Q: The target is the Actinobacillus plasmid stabilization system protein of the RelE/ParE family.

Target sequence: MLPKTIIYTPQAQRNLIEIAHNIVDFAGLESAIKVIGYIRKSVNLLAEFPEMGVQGIVKGTREIYPRRYRVVYKETEQNIIIITIMHGKRLYPR

Starting minibinder: MENLGFYKIPDVEGMPIPEVYTLAAVKIEYHYEVFGESSSKEAKKLAKKIGKVRKSKDKKDEEKVKKEIKDFIVDFIEELKKLQ

A: All structures and binding outcomes here are computational predictions, and none has been measured.

Q: What happens with I to W at position 50, where the isoleucine in the binder's second helix rests against target L29?

A: The design ranks far lower than the start, which remains the template. No reliable binding arrangement is predicted, possibly because tryptophan's rings are too bulky for the space beside target L29.

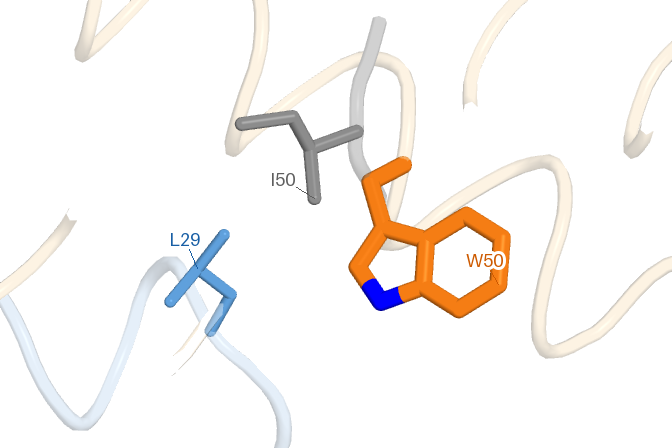
I to W at position 50 is shown beside target L29, with the old side chain gray, the new one orange and the target blue. These views use one predicted model apiece and draw its polar contacts as dashes; the text follows the consensus of the predictions, so the two can differ.

Q: What about E to A at position 29? This first-helix glutamate touches target I33, I36, G37 and R40, forming a salt bridge with the arginine.

A: Predicted affinity is higher, and this design becomes the template. Alanine keeps the contacts with target I33 and I36, while binder Y30 now lies against R40. A small nonpolar group probably suits this largely hydrophobic patch well enough to outweigh the lost salt bridge.

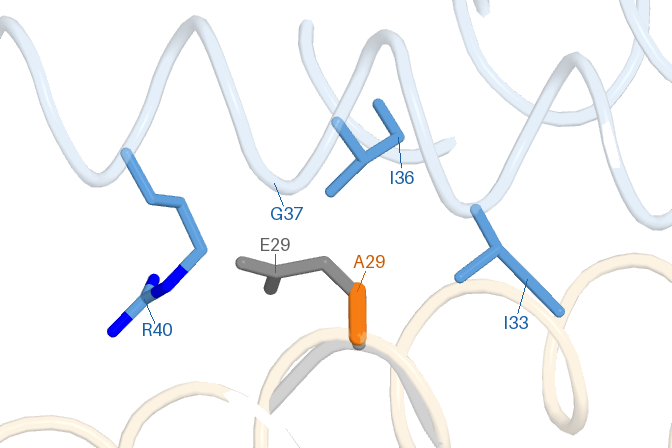
E to A at position 29 appears with target I33, I36, G37 and R40.

Q: With that tyrosine against target R40, what does Y to D at position 30 do?

A: The ranking is essentially unchanged, so the template stays. Aspartate forms a salt bridge with target R40 while binder E33 loses its own, which suggests that one interaction simply replaces another.

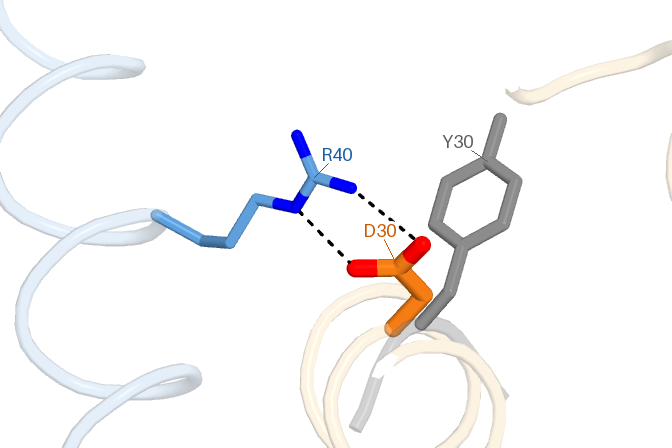
Y to D at position 30 is drawn with target R40.

Q: How does I to M at position 50 fare, again replacing the isoleucine that meets target L29?

A: It ranks far below the template and is dropped, with no dependable placement on the target. Since methionine and tryptophan are both hydrophobic, the site may need isoleucine's compact, branched shape.

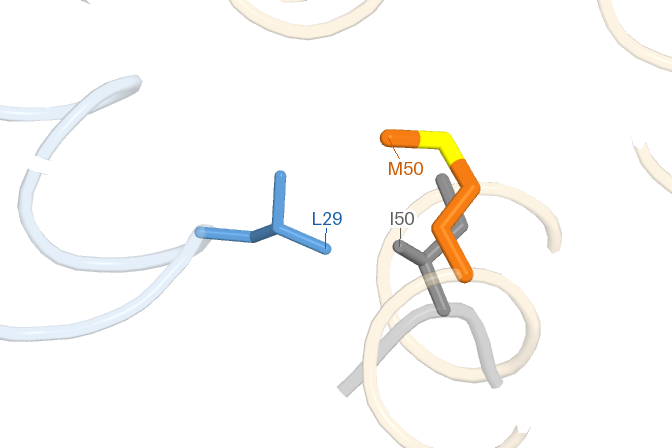
I to M at position 50 is shown next to target L29.

Q: Binder A25, in the first helix, also touches target L29. What comes of A to V at position 25?

A: The modelled interaction gets weaker, and alanine stays. Valine reaches target A32 and I33 as well as L29, and binder F6 gains contact with target Y8. However, binder T22 loses its hydrogen bond to target H21, and binder R54 trades a hydrogen bond to the backbone of target D25 for a salt bridge with that residue. The extra bulk may shift how the binder sits.

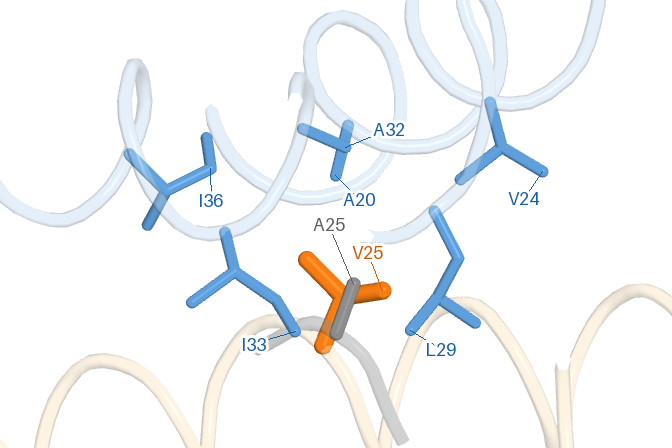
A to V at position 25 appears among target residues including L29, A32 and I33.

Q: And Y to L at position 21, where the first-helix tyrosine only grazes target V24 and L29?

A: This design ranks far lower, leaving the template as it is. No convincing complex is predicted. The tyrosine's light contacts do not explain so large an effect, though its ring might support the binder's own fold.

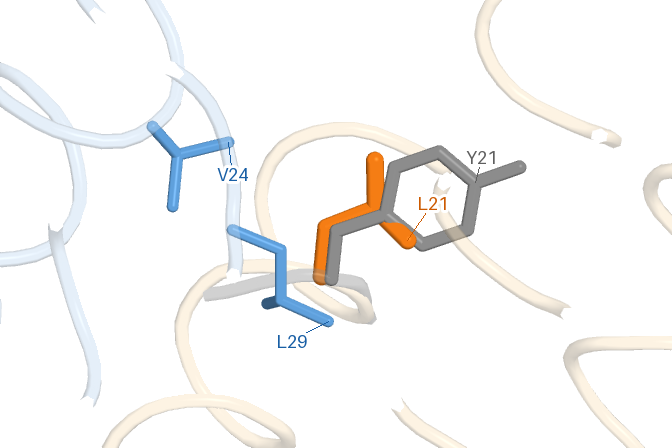
Y to L at position 21 is drawn with target V24 and L29.

Q: Farther along that helix, binder Y32 leans on target I33. What about Y to R at position 32?

A: Predicted affinity is far lower, so tyrosine is kept. The binder has no well-defined position on the target, perhaps because a flexible, charged arginine covers an isoleucine poorly compared with an aromatic ring.

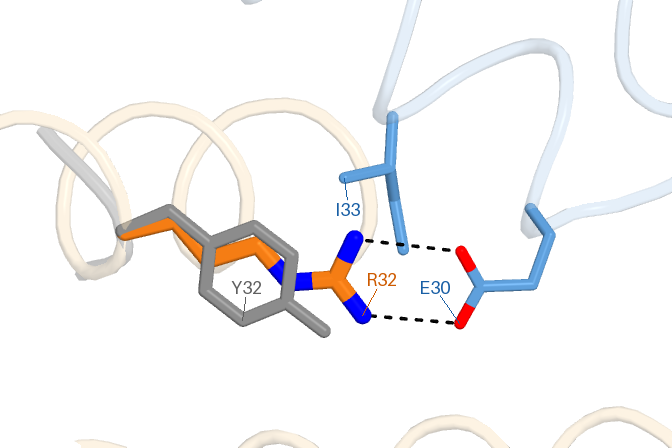
Y to R at position 32 is shown with target E30 and I33.

Q: What follows from A to Y at position 29, where the alanine sits against target I33 and I36?

A: The design ranks far below the template and is set aside. No reliable bound structure emerges. The binder helix probably passes too close to the target here to admit a ring.

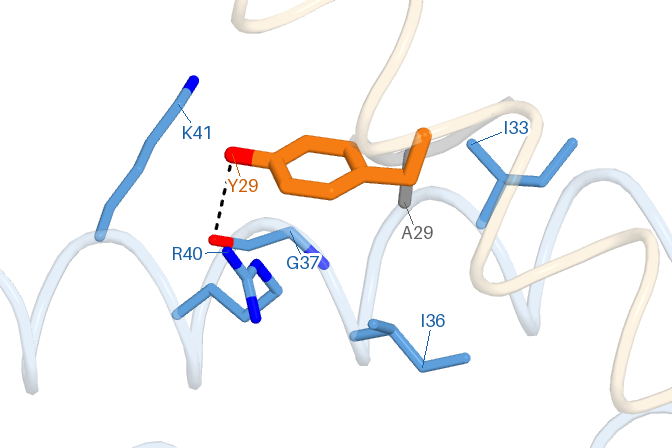
A to Y at position 29 appears with target I33, I36, G37, R40 and K41.

Q: How about E to D at position 2 together with E to I at position 62? Binder E2, in the N-terminal loop, has a salt bridge with target R40, while E62, in the third helix, has no lasting target contact.

A: The pair ranks higher, and both substitutions enter the template. Neither new residue contacts the target consistently in this model. Binder N3 gains a hydrogen bond to the backbone of target Y8, and binder R54 loses one to the backbone of target D25. The loop may settle more favorably, but neither substitution can be credited alone.

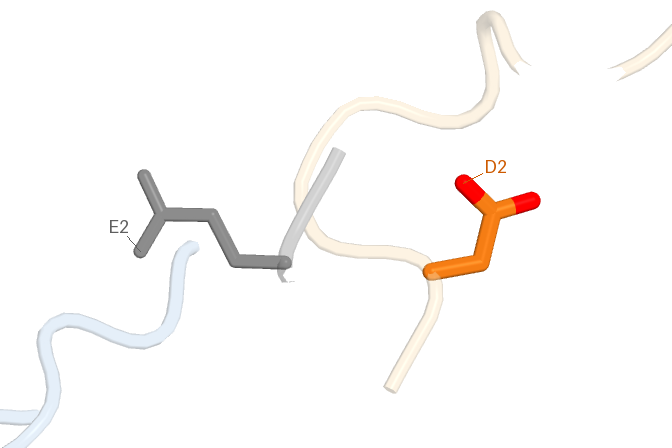
E to D at position 2 is shown with the old binder overlaid on the new pose and no target residue near enough to draw.

Q: Binder L4, in that loop, touches target Y8 and Q13, and binder Y30 touches target R40. What happens with L to T at position 4 plus Y to N at position 30?

A: The modelled interaction gets much weaker, and neither is kept. Asparagine forms a hydrogen bond with target R40, but threonine makes no stable contact and binder N3 loses its bond to target Y8. A loosened loop is a plausible cause, although the two effects cannot be separated.

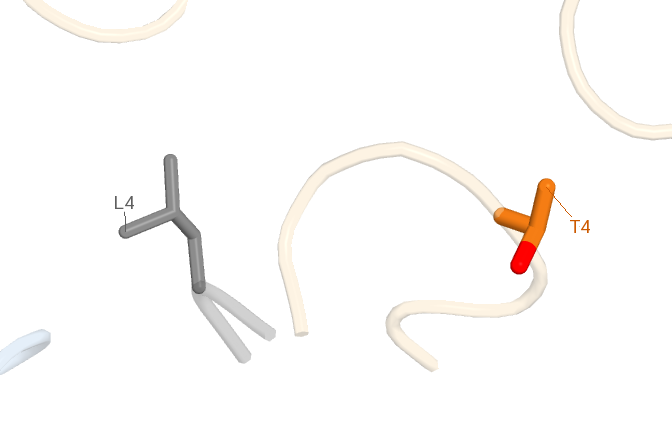
L to T at position 4 is shown with the old binder superimposed on the new pose and no target residue within drawing range.

Q: What about L to I at position 4 with I to M at position 28? The leucine meets target Y8 and Q13, and the first-helix isoleucine meets target I33.

A: Predicted affinity is much lower, so the template holds. Methionine still touches target I33, whereas the new isoleucine has no persistent contact and the bond from binder N3 to target Y8 disappears again. Both replacements for leucine branch close to the backbone, which may disturb the loop, but each comes with a second substitution that could contribute.

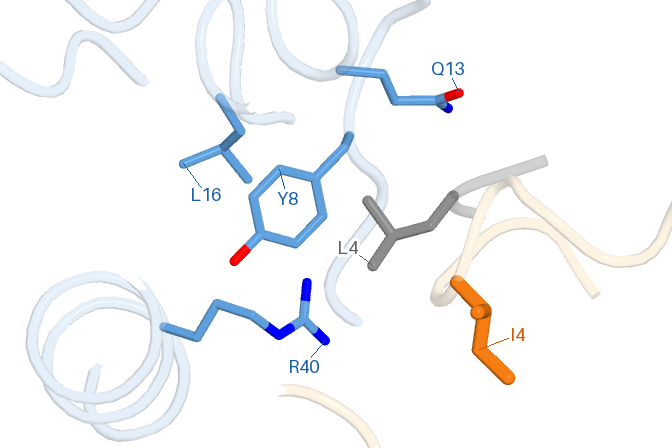
L to I at position 4 appears with target Y8, Q13, L16 and R40.

Q: What does G to E at position 51 do? This second-helix glycine has no regular contact with the target.

A: The modelled interaction gets stronger, making this the new template. Glutamate accepts a hydrogen bond from the backbone of target L29. That bond likely helps, and replacing glycine may also steady the binder's helix.

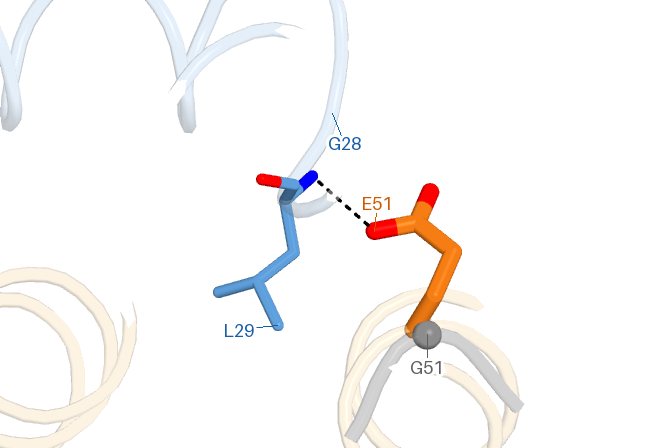
G to E at position 51 is drawn with target G28 and L29.

Q: In the first helix, binder E33 forms a salt bridge with target R40 and a hydrogen bond with N44. How does E to L at position 33 fare?

A: It ranks lower, and glutamate stays. Leucine lies against target R40 and K41, and binder L4 also reaches R40. These contacts apparently cannot make up for the lost polar interactions on this charged surface.

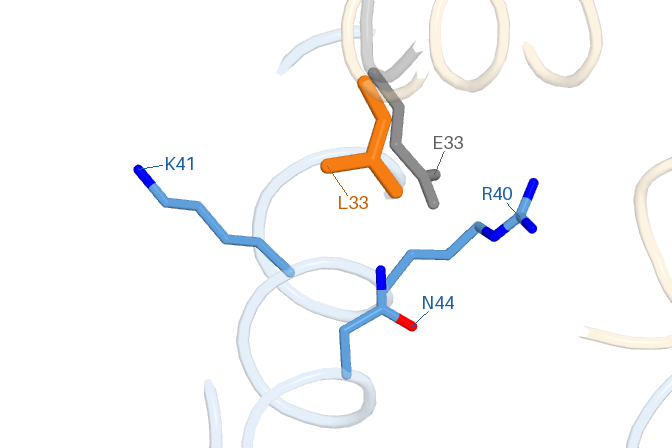
E to L at position 33 is shown with target R40, K41 and N44.

Q: And T to A at position 22, where the first-helix threonine contacts target I17, A20 and H21?

A: Predicted affinity is higher, and the template takes the alanine, which still touches target A20 and H21. Binder P18, V26 and R54 gain contacts with target H21, I36 and V24, respectively, while binder A25 loses contact with target L29. The smaller side chain may let the helices fit together more closely.

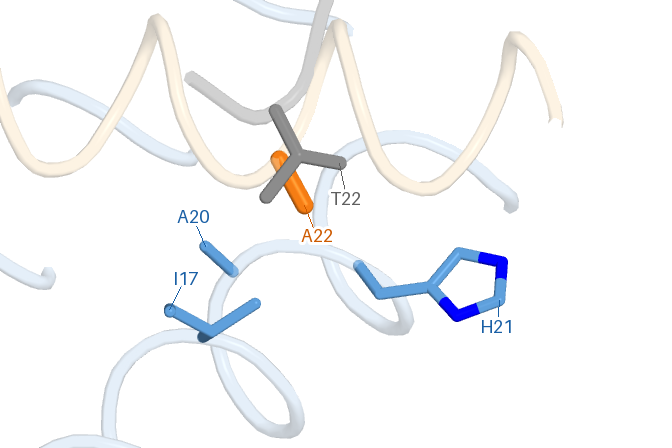
T to A at position 22 appears beside target I17, A20 and H21.

Q: At the tip of the binder's loop, methionine just brushes target T5 and I6. What comes of M to V at position 1?

A: Predicted affinity is about the same, and the template keeps methionine. Valine skims the same residues, and binder L23 gains contact with target I17. Position 1 seems too peripheral for this substitution to matter.

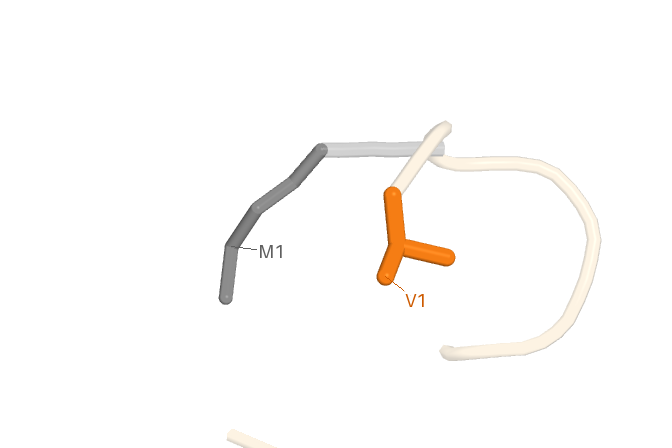
M to V at position 1 is shown with the old binder laid over the new pose and no target residue close enough to include.

Q: What happens with A to L at position 29, replacing the alanine against target I33 and I36?

A: The modelled interaction gets weaker, so alanine remains. Leucine adds target G37 to those contacts, and binder L4 and A25 reach target R40 and L29, respectively. However, binder V26 parts from target I36, binder R54 parts from target V24, and binder E33 loses its hydrogen bond to target N44. With glutamate, tyrosine and leucine all ranking below alanine, limited room is the likeliest explanation.

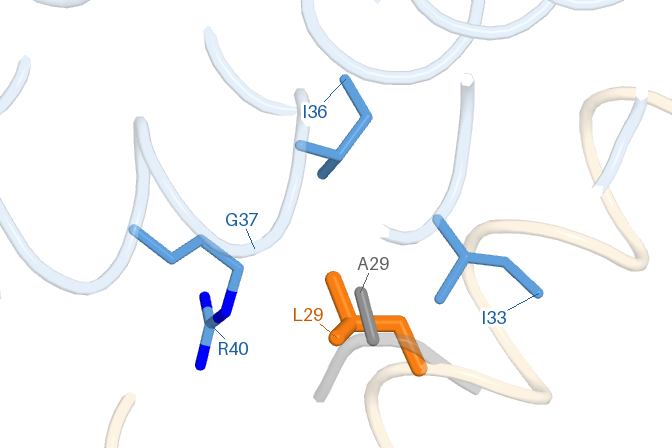
A to L at position 29 is drawn with target I33, I36, G37 and R40.

Q: Which design ranks highest overall?

A: It combines E to D at position 2, T to A at position 22, E to A at position 29, G to E at position 51 and E to I at position 62. It ranks far higher than the start, and its interface is predicted with confidence.

Final sequence: MDNLGFYKIPDVEGMPIPEVYALAAVKIAYHYEVFGESSSKEAKKLAKKIEKVRKSKDKKDIEKVKKEIKDFIVDFIEELKKLQ

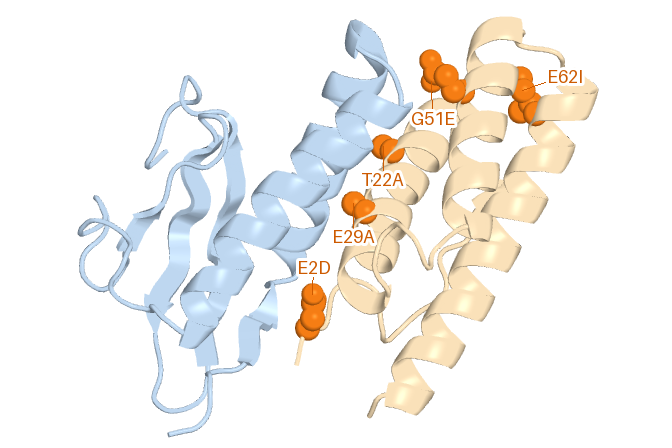
The whole final complex shows the target in pale blue and the binder in pale orange, with side chains that differ from the start as orange spheres.

Q: What does this target want from a binder?

A: The predictions favor a helix fitted closely to the target's hydrophobic helical surface. Alanine suits binder position 22, facing target A20 and H21, and position 29, facing target I33 and I36. Larger side chains surround them: binder V26 meets target L16, I17 and I36, binder I28 and Y32 cover target I33, and binder I50 rests on target L29.

Around that patch, the models favor glutamate at position 33 for target R40 and N44, and at position 51 for the backbone of target L29. In the final model's loop, binder N3 bonds to the backbone of target Y8 and binder L4 touches target Q13. Binder D2 meets target Y8 and forms a salt bridge with R40, though not in every prediction.

The predictions argue against larger residues at positions 22, 25 and 29, tryptophan or methionine at 50, arginine at 32, and leucine at 21 or 33. Keeping leucine at position 4 also looks prudent, on less direct evidence. Added contacts alone do not ensure higher predicted affinity, because a side chain that reaches more of the target can cost interactions elsewhere.